User: The target is a DUF86 domain-containing protein from Helicobacter.

Target sequence: MFSQESIEKLKDVRDRIQYIFNICKEHKGISIALEDTEQAQPAIIMHFIVCKENIEKITYYGDDIFEIFSKEEIVGFRGIRNIASHDYDGLNLAIIEKTIREFLPQIKDRIDTFLEQQENVFTHKKAH

Starting antibody Fv: VH: QVQLVQSGAEVKKPGSSVKVSCKASGGTFSDYIFSWVRQAPGQGLEYLGWIDPEIPYTKYNEKFKGRVTITADKSTSTAYMELSSLRSEDTAVYYCARDYYDGFSYSGIDYWGQGTMVTVSS VL: DVVMTQSPLSLPVTLGQPASISCRSSQSLRFSDSISLLYWFQQRPGQSPRRLIYKASNRDSGVPDRFSGSGSGTDFTLKISRVEAEDVGVYYCMQDLYWPFTFGQGTKLEIK

Computed backbone of the complex, before any changes:
Amino acid sequence: MFSQESIEKLKDVRDRIQYIFNICKEHKGISIALEDTEQAQPAIIMHFIVCKENIEKITYYGDDIFEIFSKEEIVGFRGIRNIASHDYDGLNLAIIEKTIREFLPQIKDRIDTFLEQQENVFTHKKAH
Amino acid sequence: QVQLVQSGAEVKKPGSSVKVSCKASGGTFSDYIFSWVRQAPGQGLEYLGWIDPEIPYTKYNEKFKGRVTITADKSTSTAYMELSSLRSEDTAVYYCARDYYDGFSYSGIDYWGQGTMVTVSS
Amino acid sequence: DVVMTQSPLSLPVTLGQPASISCRSSQSLRFSDSISLLYWFQQRPGQSPRRLIYKASNRDSGVPDRFSGSGSGTDFTLKISRVEAEDVGVYYCMQDLYWPFTFGQGTKLEIK
Repeated sequence: MFSQESIEKLKDVRDRIQYIFNICKEHKGISIALEDTEQAQPAIIMHFIVCKENIEKITYYGDDIFEIFSKEEIVGFRGIRNIASHDYDGLNLAIIEKTIREFLPQIKDRIDTFLEQQENVFTHKKAH
Repeated sequence: QVQLVQSGAEVKKPGSSVKVSCKASGGTFSDYIFSWVRQAPGQGLEYLGWIDPEIPYTKYNEKFKGRVTITADKSTSTAYMELSSLRSEDTAVYYCARDYYDGFSYSGIDYWGQGTMVTVSS
Repeated sequence: DVVMTQSPLSLPVTLGQPASISCRSSQSLRFSDSISLLYWFQQRPGQSPRRLIYKASNRDSGVPDRFSGSGSGTDFTLKISRVEAEDVGVYYCMQDLYWPFTFGQGTKLEIK
């Protein structure tokens, strides 16, 4: 059972992933959003960075992030942060696009399921 | 140039502990996961655990029931593995290894140290 | 634990001939539609393991193109199109999707 601090961080990660999806939808495509260097690209990158930071804080609160995330997912958020720090070619944007298209949906679904399980147990008493 | 240089061979008595070091060079130490894997003489490979120094986070194989401790020192770019309550069946070559990743295009272990022979005998 | 089963365990091969090593996992290693977390390592006599193939089919830098990996899900194959003397050693498959990460038993490749 994760602490309330860790639950809050997971909710923020879920929300940031949804914000990335919303930005891409508003621009009618992931690649189109990433080409907007003035607004959409930096916003997407910032949401990734916040996801990385919030995931790492869960360990600080004493909870095991490996219960939710695979090893590959944990290092994957670090990889995006590192790409964002050094990215000046189109290959790096292709990696970010692939991440949004192929990995973020399943990660968000896993977070949603985990939070629903926690909320059903924890808030069941509150409903009555 | 990537290098993982491990500490030298050790001969230990049953019930004692051993601590093996793994000094990494090439790249930024905190960007990588470091794994510990052992190989008993004439046998296959067995995973002990791994550390992500950035978070930090460690994961241990429950087979060792808390006898293994994995740590890292960012200031010296060195990973450590300590195995306590040694038994004769712990006689093996102990390897450190580095994981490589590129965003979510993770590629797993890409470099191994030279190995450290640990011999446990009475 | 995910069991990784290699076949054959001993593989004598004539120089210049092809070799094929099978690895089967007890659970699917599919991480995504296009990625299976399956790796091949070579351990030459007296040496540390060396990575050959990552994510089932991607050849590592500096690995000769006579080495190729294929497969997805639970069934994987390492092929050497023409065996050379330097290919002698033990070959291991490994998975790193499910903890604890596990290796196959190894396949000892020898020259006849």

Expert: All structures and binding effects here are computed predictions, not measurements.

User: Suppose I introduce aspartate in place of heavy Ile33, valine in place of heavy Pro53 and tryptophan in place of heavy Phe104, numbering each chain sequentially. What happens to binding?

Expert: Predicted binding decreases. Heavy Ile33 originally rests against target Lys71 and Val75, while heavy Phe104, in CDR-H3, nestles among target Phe77, Ile80, Phe103 and their neighbours. Heavy Pro53 has no stable contact. The candidate cannot be placed reliably, and no single change can be blamed.

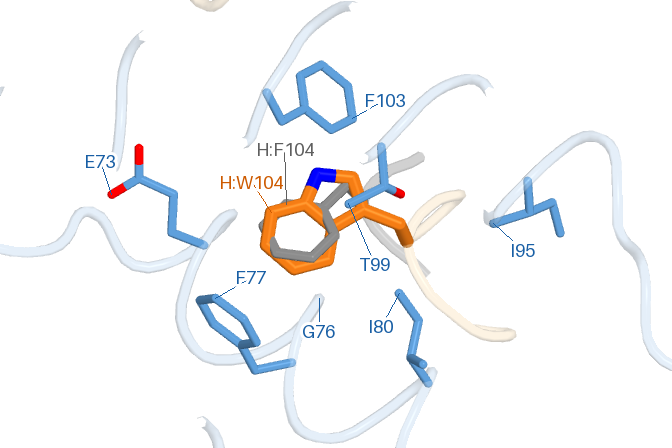
Tryptophan (orange) in place of heavy Phe104 (gray), with target residues including Phe77, Ile80 and Phe103 in blue. Here and below, any dashes link polar atoms that lie close in one sampled model; the discussion ignores those that don't recur across predictions.

User: Does binding get worse or better with leucine in place of heavy Ile55, arginine in place of heavy Asp102 and glutamine in place of light Ser34?

Expert: Neither, by prediction. Arginine adds packing against target Ile83 and Ile95, but leucine loses target Thr59 and glutamine finds no steady partner. Salt bridges to target Arg81 and Lys71 also disappear, so gains and losses may cancel.

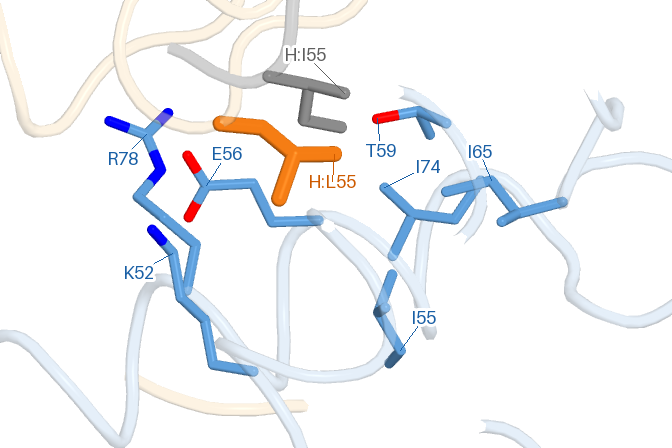
Leucine in place of heavy Ile55, with target Glu56 and Thr59.

User: Is binding better with lysine in place of heavy Ile55, phenylalanine in place of heavy Lys59 and tryptophan in place of light Phe101?

Expert: No, it is predicted to be far worse. The original residues meet target Glu56 and Thr59, Asp64 and Phe66, and Lys71, respectively. Altered charge and added bulk could disrupt these contacts, but there is no trustworthy pose to check.

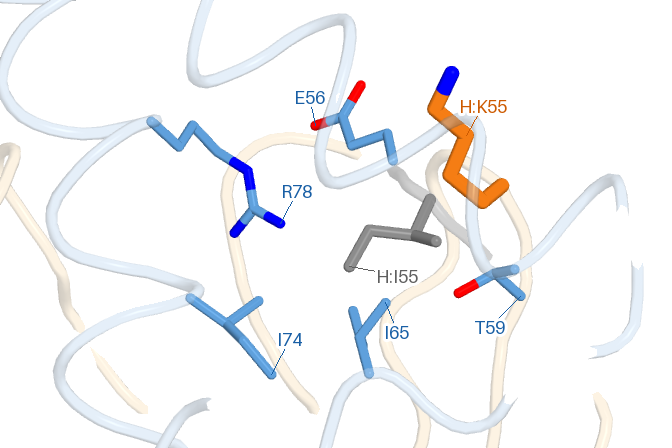
Lysine in place of heavy Ile55, laid onto the earlier pose, with target Glu56 and Thr59.

User: Is it correct that leucine in place of light Ser32 outperforms the starting design?

Expert: Incorrect; predicted performance is on par. This CDR-L1 serine only grazes target Phe103, whereas leucine lies against it and Gln106. Light Phe31 loses its own contact with target Phe103, possibly offsetting the gain.

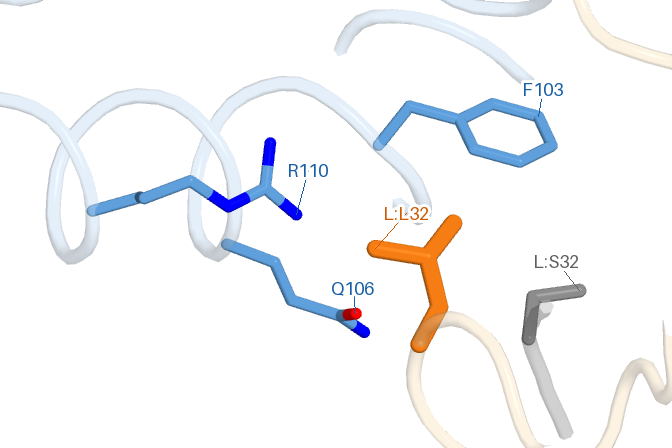
Leucine in place of light Ser32, with target Phe103 and Gln106.

User: What happens if I pair that leucine with phenylalanine in place of heavy Asp102?

Expert: Predicted binding decreases. The aspartate only brushes target Ile83 and Ile95, and the new contacts are uncertain. Since leucine alone is neutral, the phenylalanine or the pairing seems unfavorable in this setting, though the contacts don't say why.

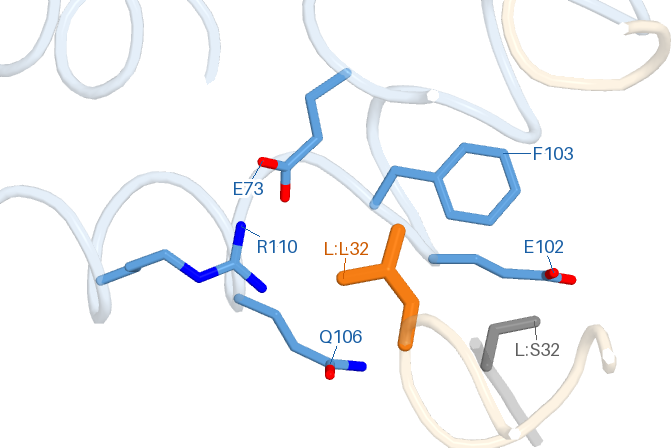
Leucine in place of light Ser32, with target Glu102, Phe103 and Gln106.

User: Is binding worse or better with only aspartate in place of heavy Ile33?

Expert: Far worse, the prediction says, with no dependable pose. This CDR-H1 isoleucine covers target Val75 and Lys71. A short, charged replacement probably sacrifices nonpolar packing and is costly to shield from water.

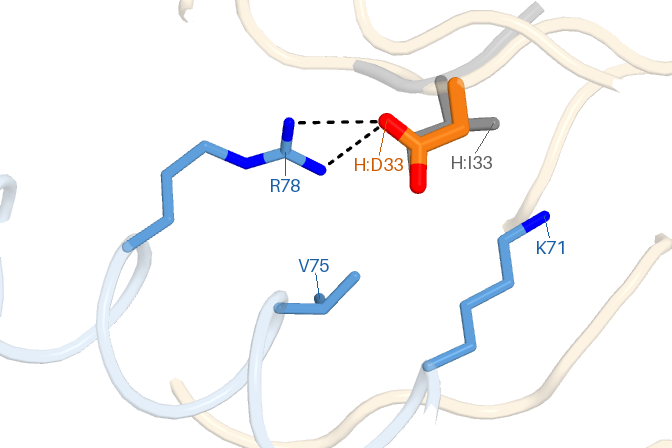
Aspartate in place of heavy Ile33, with target Lys71, Val75 and Arg78.

User: Is binding better with tyrosine in place of heavy Asp102 and aspartate in place of light Ser34?

Expert: Not better; it is predicted to be about unchanged. Both original residues make only glancing contact. Tyrosine packs against target Ile83 and Ile95 and hydrogen-bonds to Asn92, but the new aspartate sits near target Glu102, where repulsion may cancel that benefit.

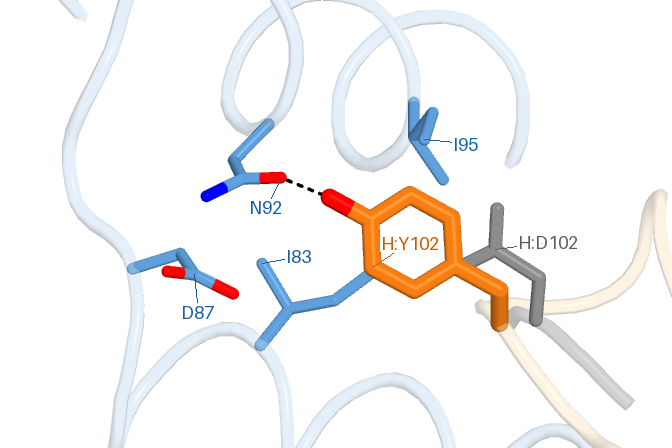
Tyrosine in place of heavy Asp102, with target Ile83, Asn92 and Ile95.

User: Does the candidate with leucine in place of light Phe101 outperform the starting design?

Expert: No, it is predicted to underperform badly. The CDR-L3 ring lies against target Lys71, and the candidate has no reliable placement. A flat aromatic face may support lysine's long side chain better than branched leucine can.

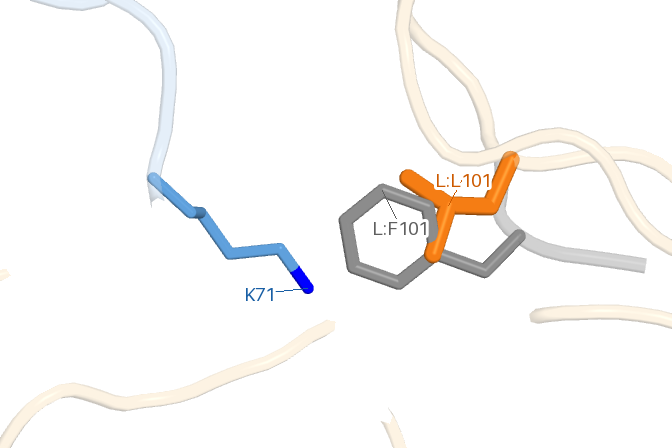
Leucine in place of light Phe101, with target Lys71.

User: Suppose I introduce aspartate in place of heavy Gly103 and tryptophan in place of light Phe101. What happens?

Expert: Computed binding decreases, and the new contacts are unresolved. The glycine skims target Gly76, Gly79 and Ile80, perhaps leaving little room for a side chain, while tryptophan may crowd target Lys71. Either could be responsible.

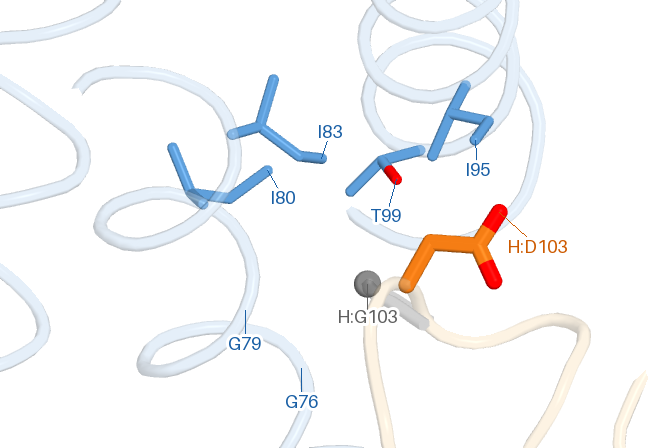
Aspartate in place of heavy Gly103, with target Gly76, Gly79 and Ile80.

User: Does binding get worse or better with aspartate in place of heavy Ile33, tyrosine in place of heavy Asp102 and aspartate in place of heavy Ser105?

Expert: Much worse, as modelled, with no credible pose. Heavy Asp102 and Ser105 hardly reach the target, the latter near its Lys98. Losing the isoleucine's packing could suffice, since that change is so damaging alone.

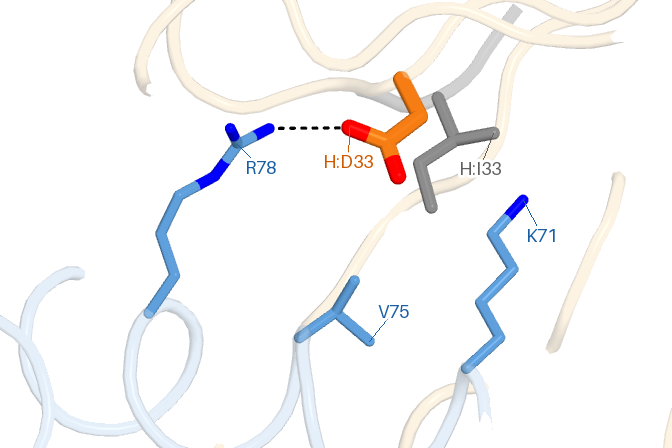
Aspartate in place of heavy Ile33, beside target Lys71 and Val75.

User: Is binding better with phenylalanine in place of heavy Tyr101, or not?

Expert: Not better; expected binding is about the same. The ring keeps target Val75 and Gly79 while losing Arg78, suggesting that the hydroxyl matters little.

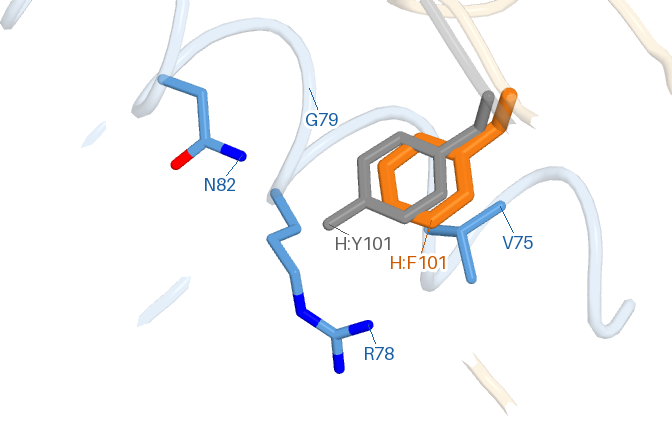
Phenylalanine in place of heavy Tyr101, with target Val75, Arg78 and Gly79.

User: Is it correct that isoleucine in place of heavy Lys59 outperforms the best design so far?

Expert: Incorrect; it is predicted to underperform, so the starting design still stands. This CDR-H2 lysine forms a salt bridge with target Asp64 and leans on Phe66. Isoleucine lacks both its charge and its reach, though the uncertain pose leaves open which matters.

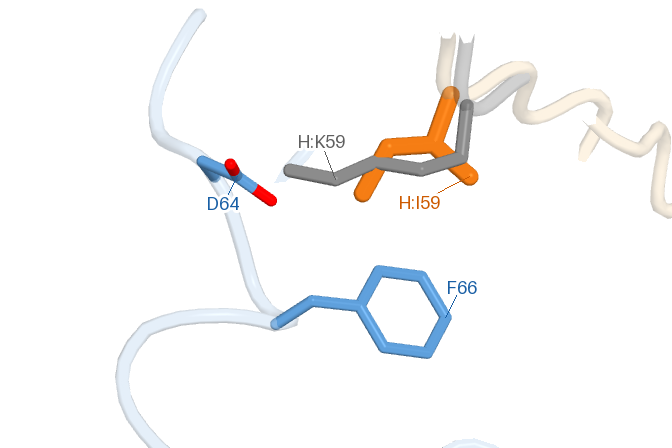
Isoleucine in place of heavy Lys59, with target Asp64 and Phe66.

User: What happens with aspartate in place of heavy Ile109, leucine in place of light Ser32 and valine in place of light Ser34?

Expert: Predicted binding increases, and all three changes carry forward. Where the serines scarcely touch the target, leucine and valine both pack against its Phe103, and leucine adds a backbone hydrogen bond to target Gln106. Elsewhere, heavy Glu54 gains a salt bridge to target Arg78, while light Asp96 loses one to target Lys71. Broader nonpolar coverage plausibly helps. Heavy position 109 has no steady contact before or after, but could act indirectly.

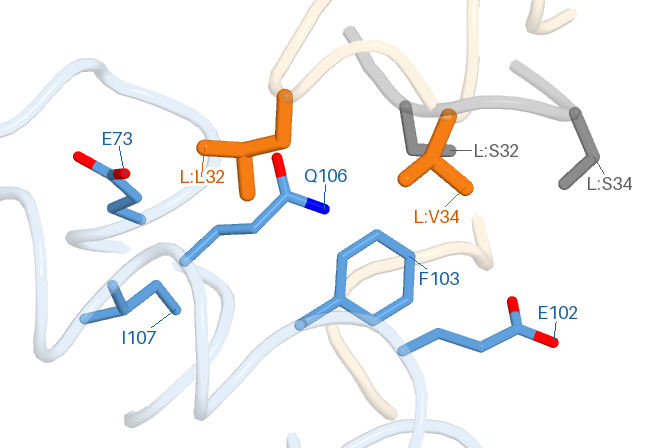
Leucine in place of light Ser32 and valine in place of light Ser34, with target Glu102, Phe103 and Gln106.

User: On this new design, is binding worse or better with aspartate in place of heavy Ile33?

Expert: Far worse again, by prediction, with no settled pose. Here the isoleucine packs only against target Val75, which strengthens the inference that nonpolar contact is what counts.

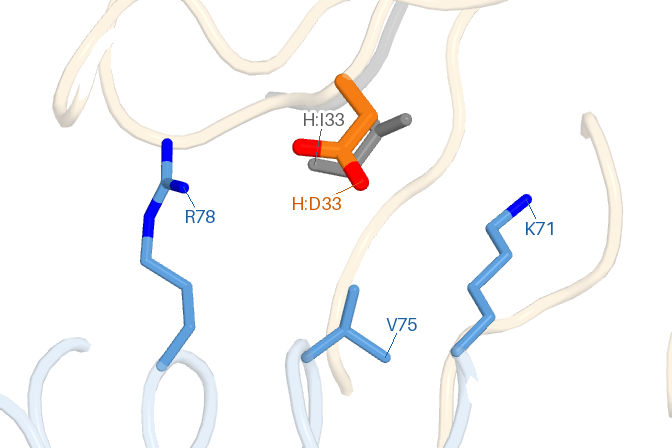
Aspartate in place of heavy Ile33, laid onto the earlier pose, with target Lys71, Val75 and Arg78.

User: Is binding better with methionine in place of heavy Ile55 and arginine in place of heavy Phe104?

Expert: No, computed binding is far worse, and the placement is unreliable. Arginine brings charge to the largely hydrophobic patch around target Phe77, Ile80 and Phe103. That is the likelier cause, although methionine may also disturb packing at target Glu56 and Thr59.

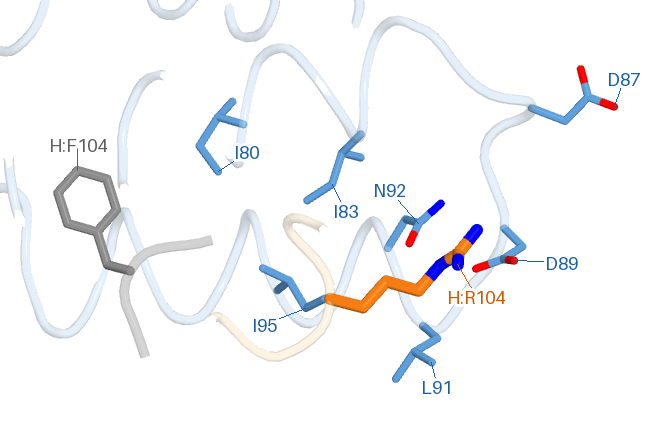
Arginine in place of heavy Phe104, laid onto the earlier pose, with target Ile80, Ile83 and Ile95.

User: Is it correct that tyrosine in place of light Phe31 outperforms the best design so far?

Expert: Correct; it is predicted to bind better, and the change is kept. The ring retains target Glu72 and Glu73, reaches Phe103, and gains a hydrogen bond to Glu73, presumably through its hydroxyl. Heavy Lys59 loses its salt bridge to target Asp64, so that bridge appears dispensable.

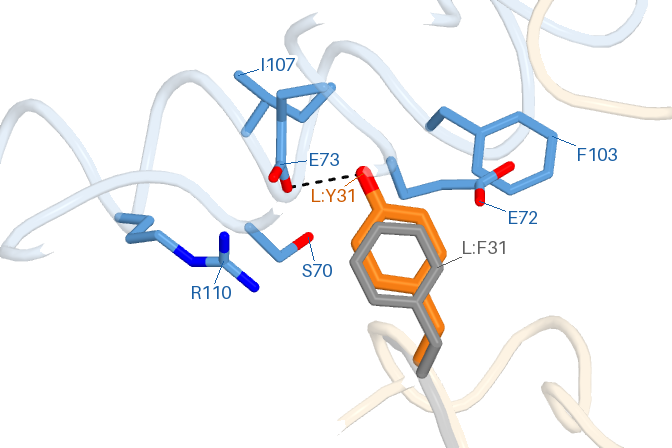
Tyrosine in place of light Phe31, with target Glu72, Glu73 and Phe103.

User: Suppose I introduce phenylalanine in place of heavy Asp102 and glutamate in place of heavy Ser105. What happens?

Expert: Predicted binding increases, and both are kept. Phenylalanine turns a marginal contact into packing against target Ile83 and Tyr88. Glutamate preserves serine's contact with target Lys98 and adds a salt bridge. Heavy Gly103 also gains a backbone hydrogen bond with target Gly79. Neither change is isolated, and the same phenylalanine appears in an earlier, poorer candidate, so context probably matters.

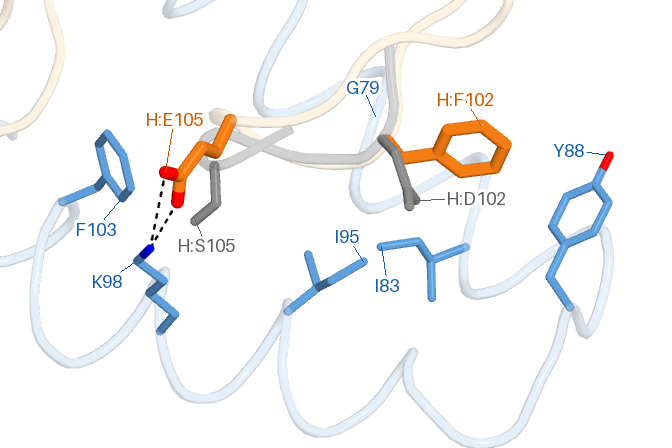
Phenylalanine in place of heavy Asp102 and glutamate in place of heavy Ser105, with target Ile83, Tyr88 and Lys98.

User: Which design is best overall?

Expert: The one carrying heavy Phe102, Glu105 and Asp109 with light Tyr31, Leu32 and Val34. It is predicted to bind far better than the start, with a confidently modelled interface.

Its sequence: VH: QVQLVQSGAEVKKPGSSVKVSCKASGGTFSDYIFSWVRQAPGQGLEYLGWIDPEIPYTKYNEKFKGRVTITADKSTSTAYMELSSLRSEDTAVYYCARDYYFGFEYSGDDYWGQGTMVTVSS VL: DVVMTQSPLSLPVTLGQPASISCRSSQSLRYLDVISLLYWFQQRPGQSPRRLIYKASNRDSGVPDRFSGSGSGTDFTLKISRVEAEDVGVYYCMQDLYWPFTFGQGTKLEIK

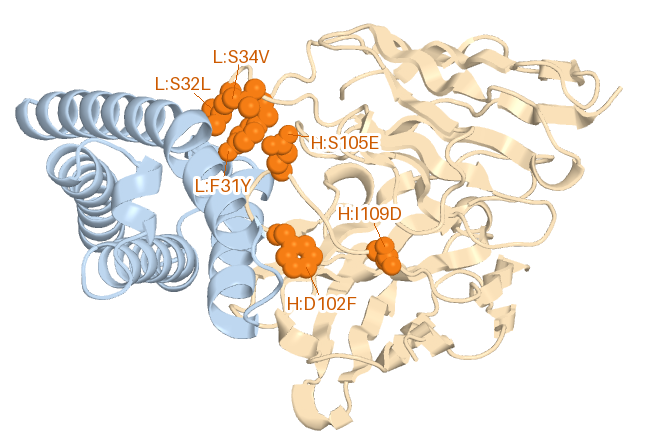
The final complex, with the target pale blue, the antibody pale orange and the changed side chains as orange spheres.

User: What does this target want from a binder?

Expert: The predictions favor a nonpolar core: heavy Ile33 on target Val75, heavy Phe104 among target Phe77, Ile80 and Phe103, and light Phe101 against target Lys71. Either tyrosine or phenylalanine serves at heavy 101. In combination with other changes, they also favor light Leu32 and Val34 around target Phe103, and heavy Phe102 against target Ile83 and Tyr88.

Around that core, they favor complementary polar groups: light Tyr31 for target Glu73, heavy Glu105 for target Lys98, and heavy-chain acids facing target Arg78 and Arg81. They argue against aspartate at heavy 33, isoleucine at heavy 59 and leucine at light 101. Replacing heavy Gly103 or Phe104, or enlarging light Phe101, also looks unfavorable, though that evidence comes only from combined changes.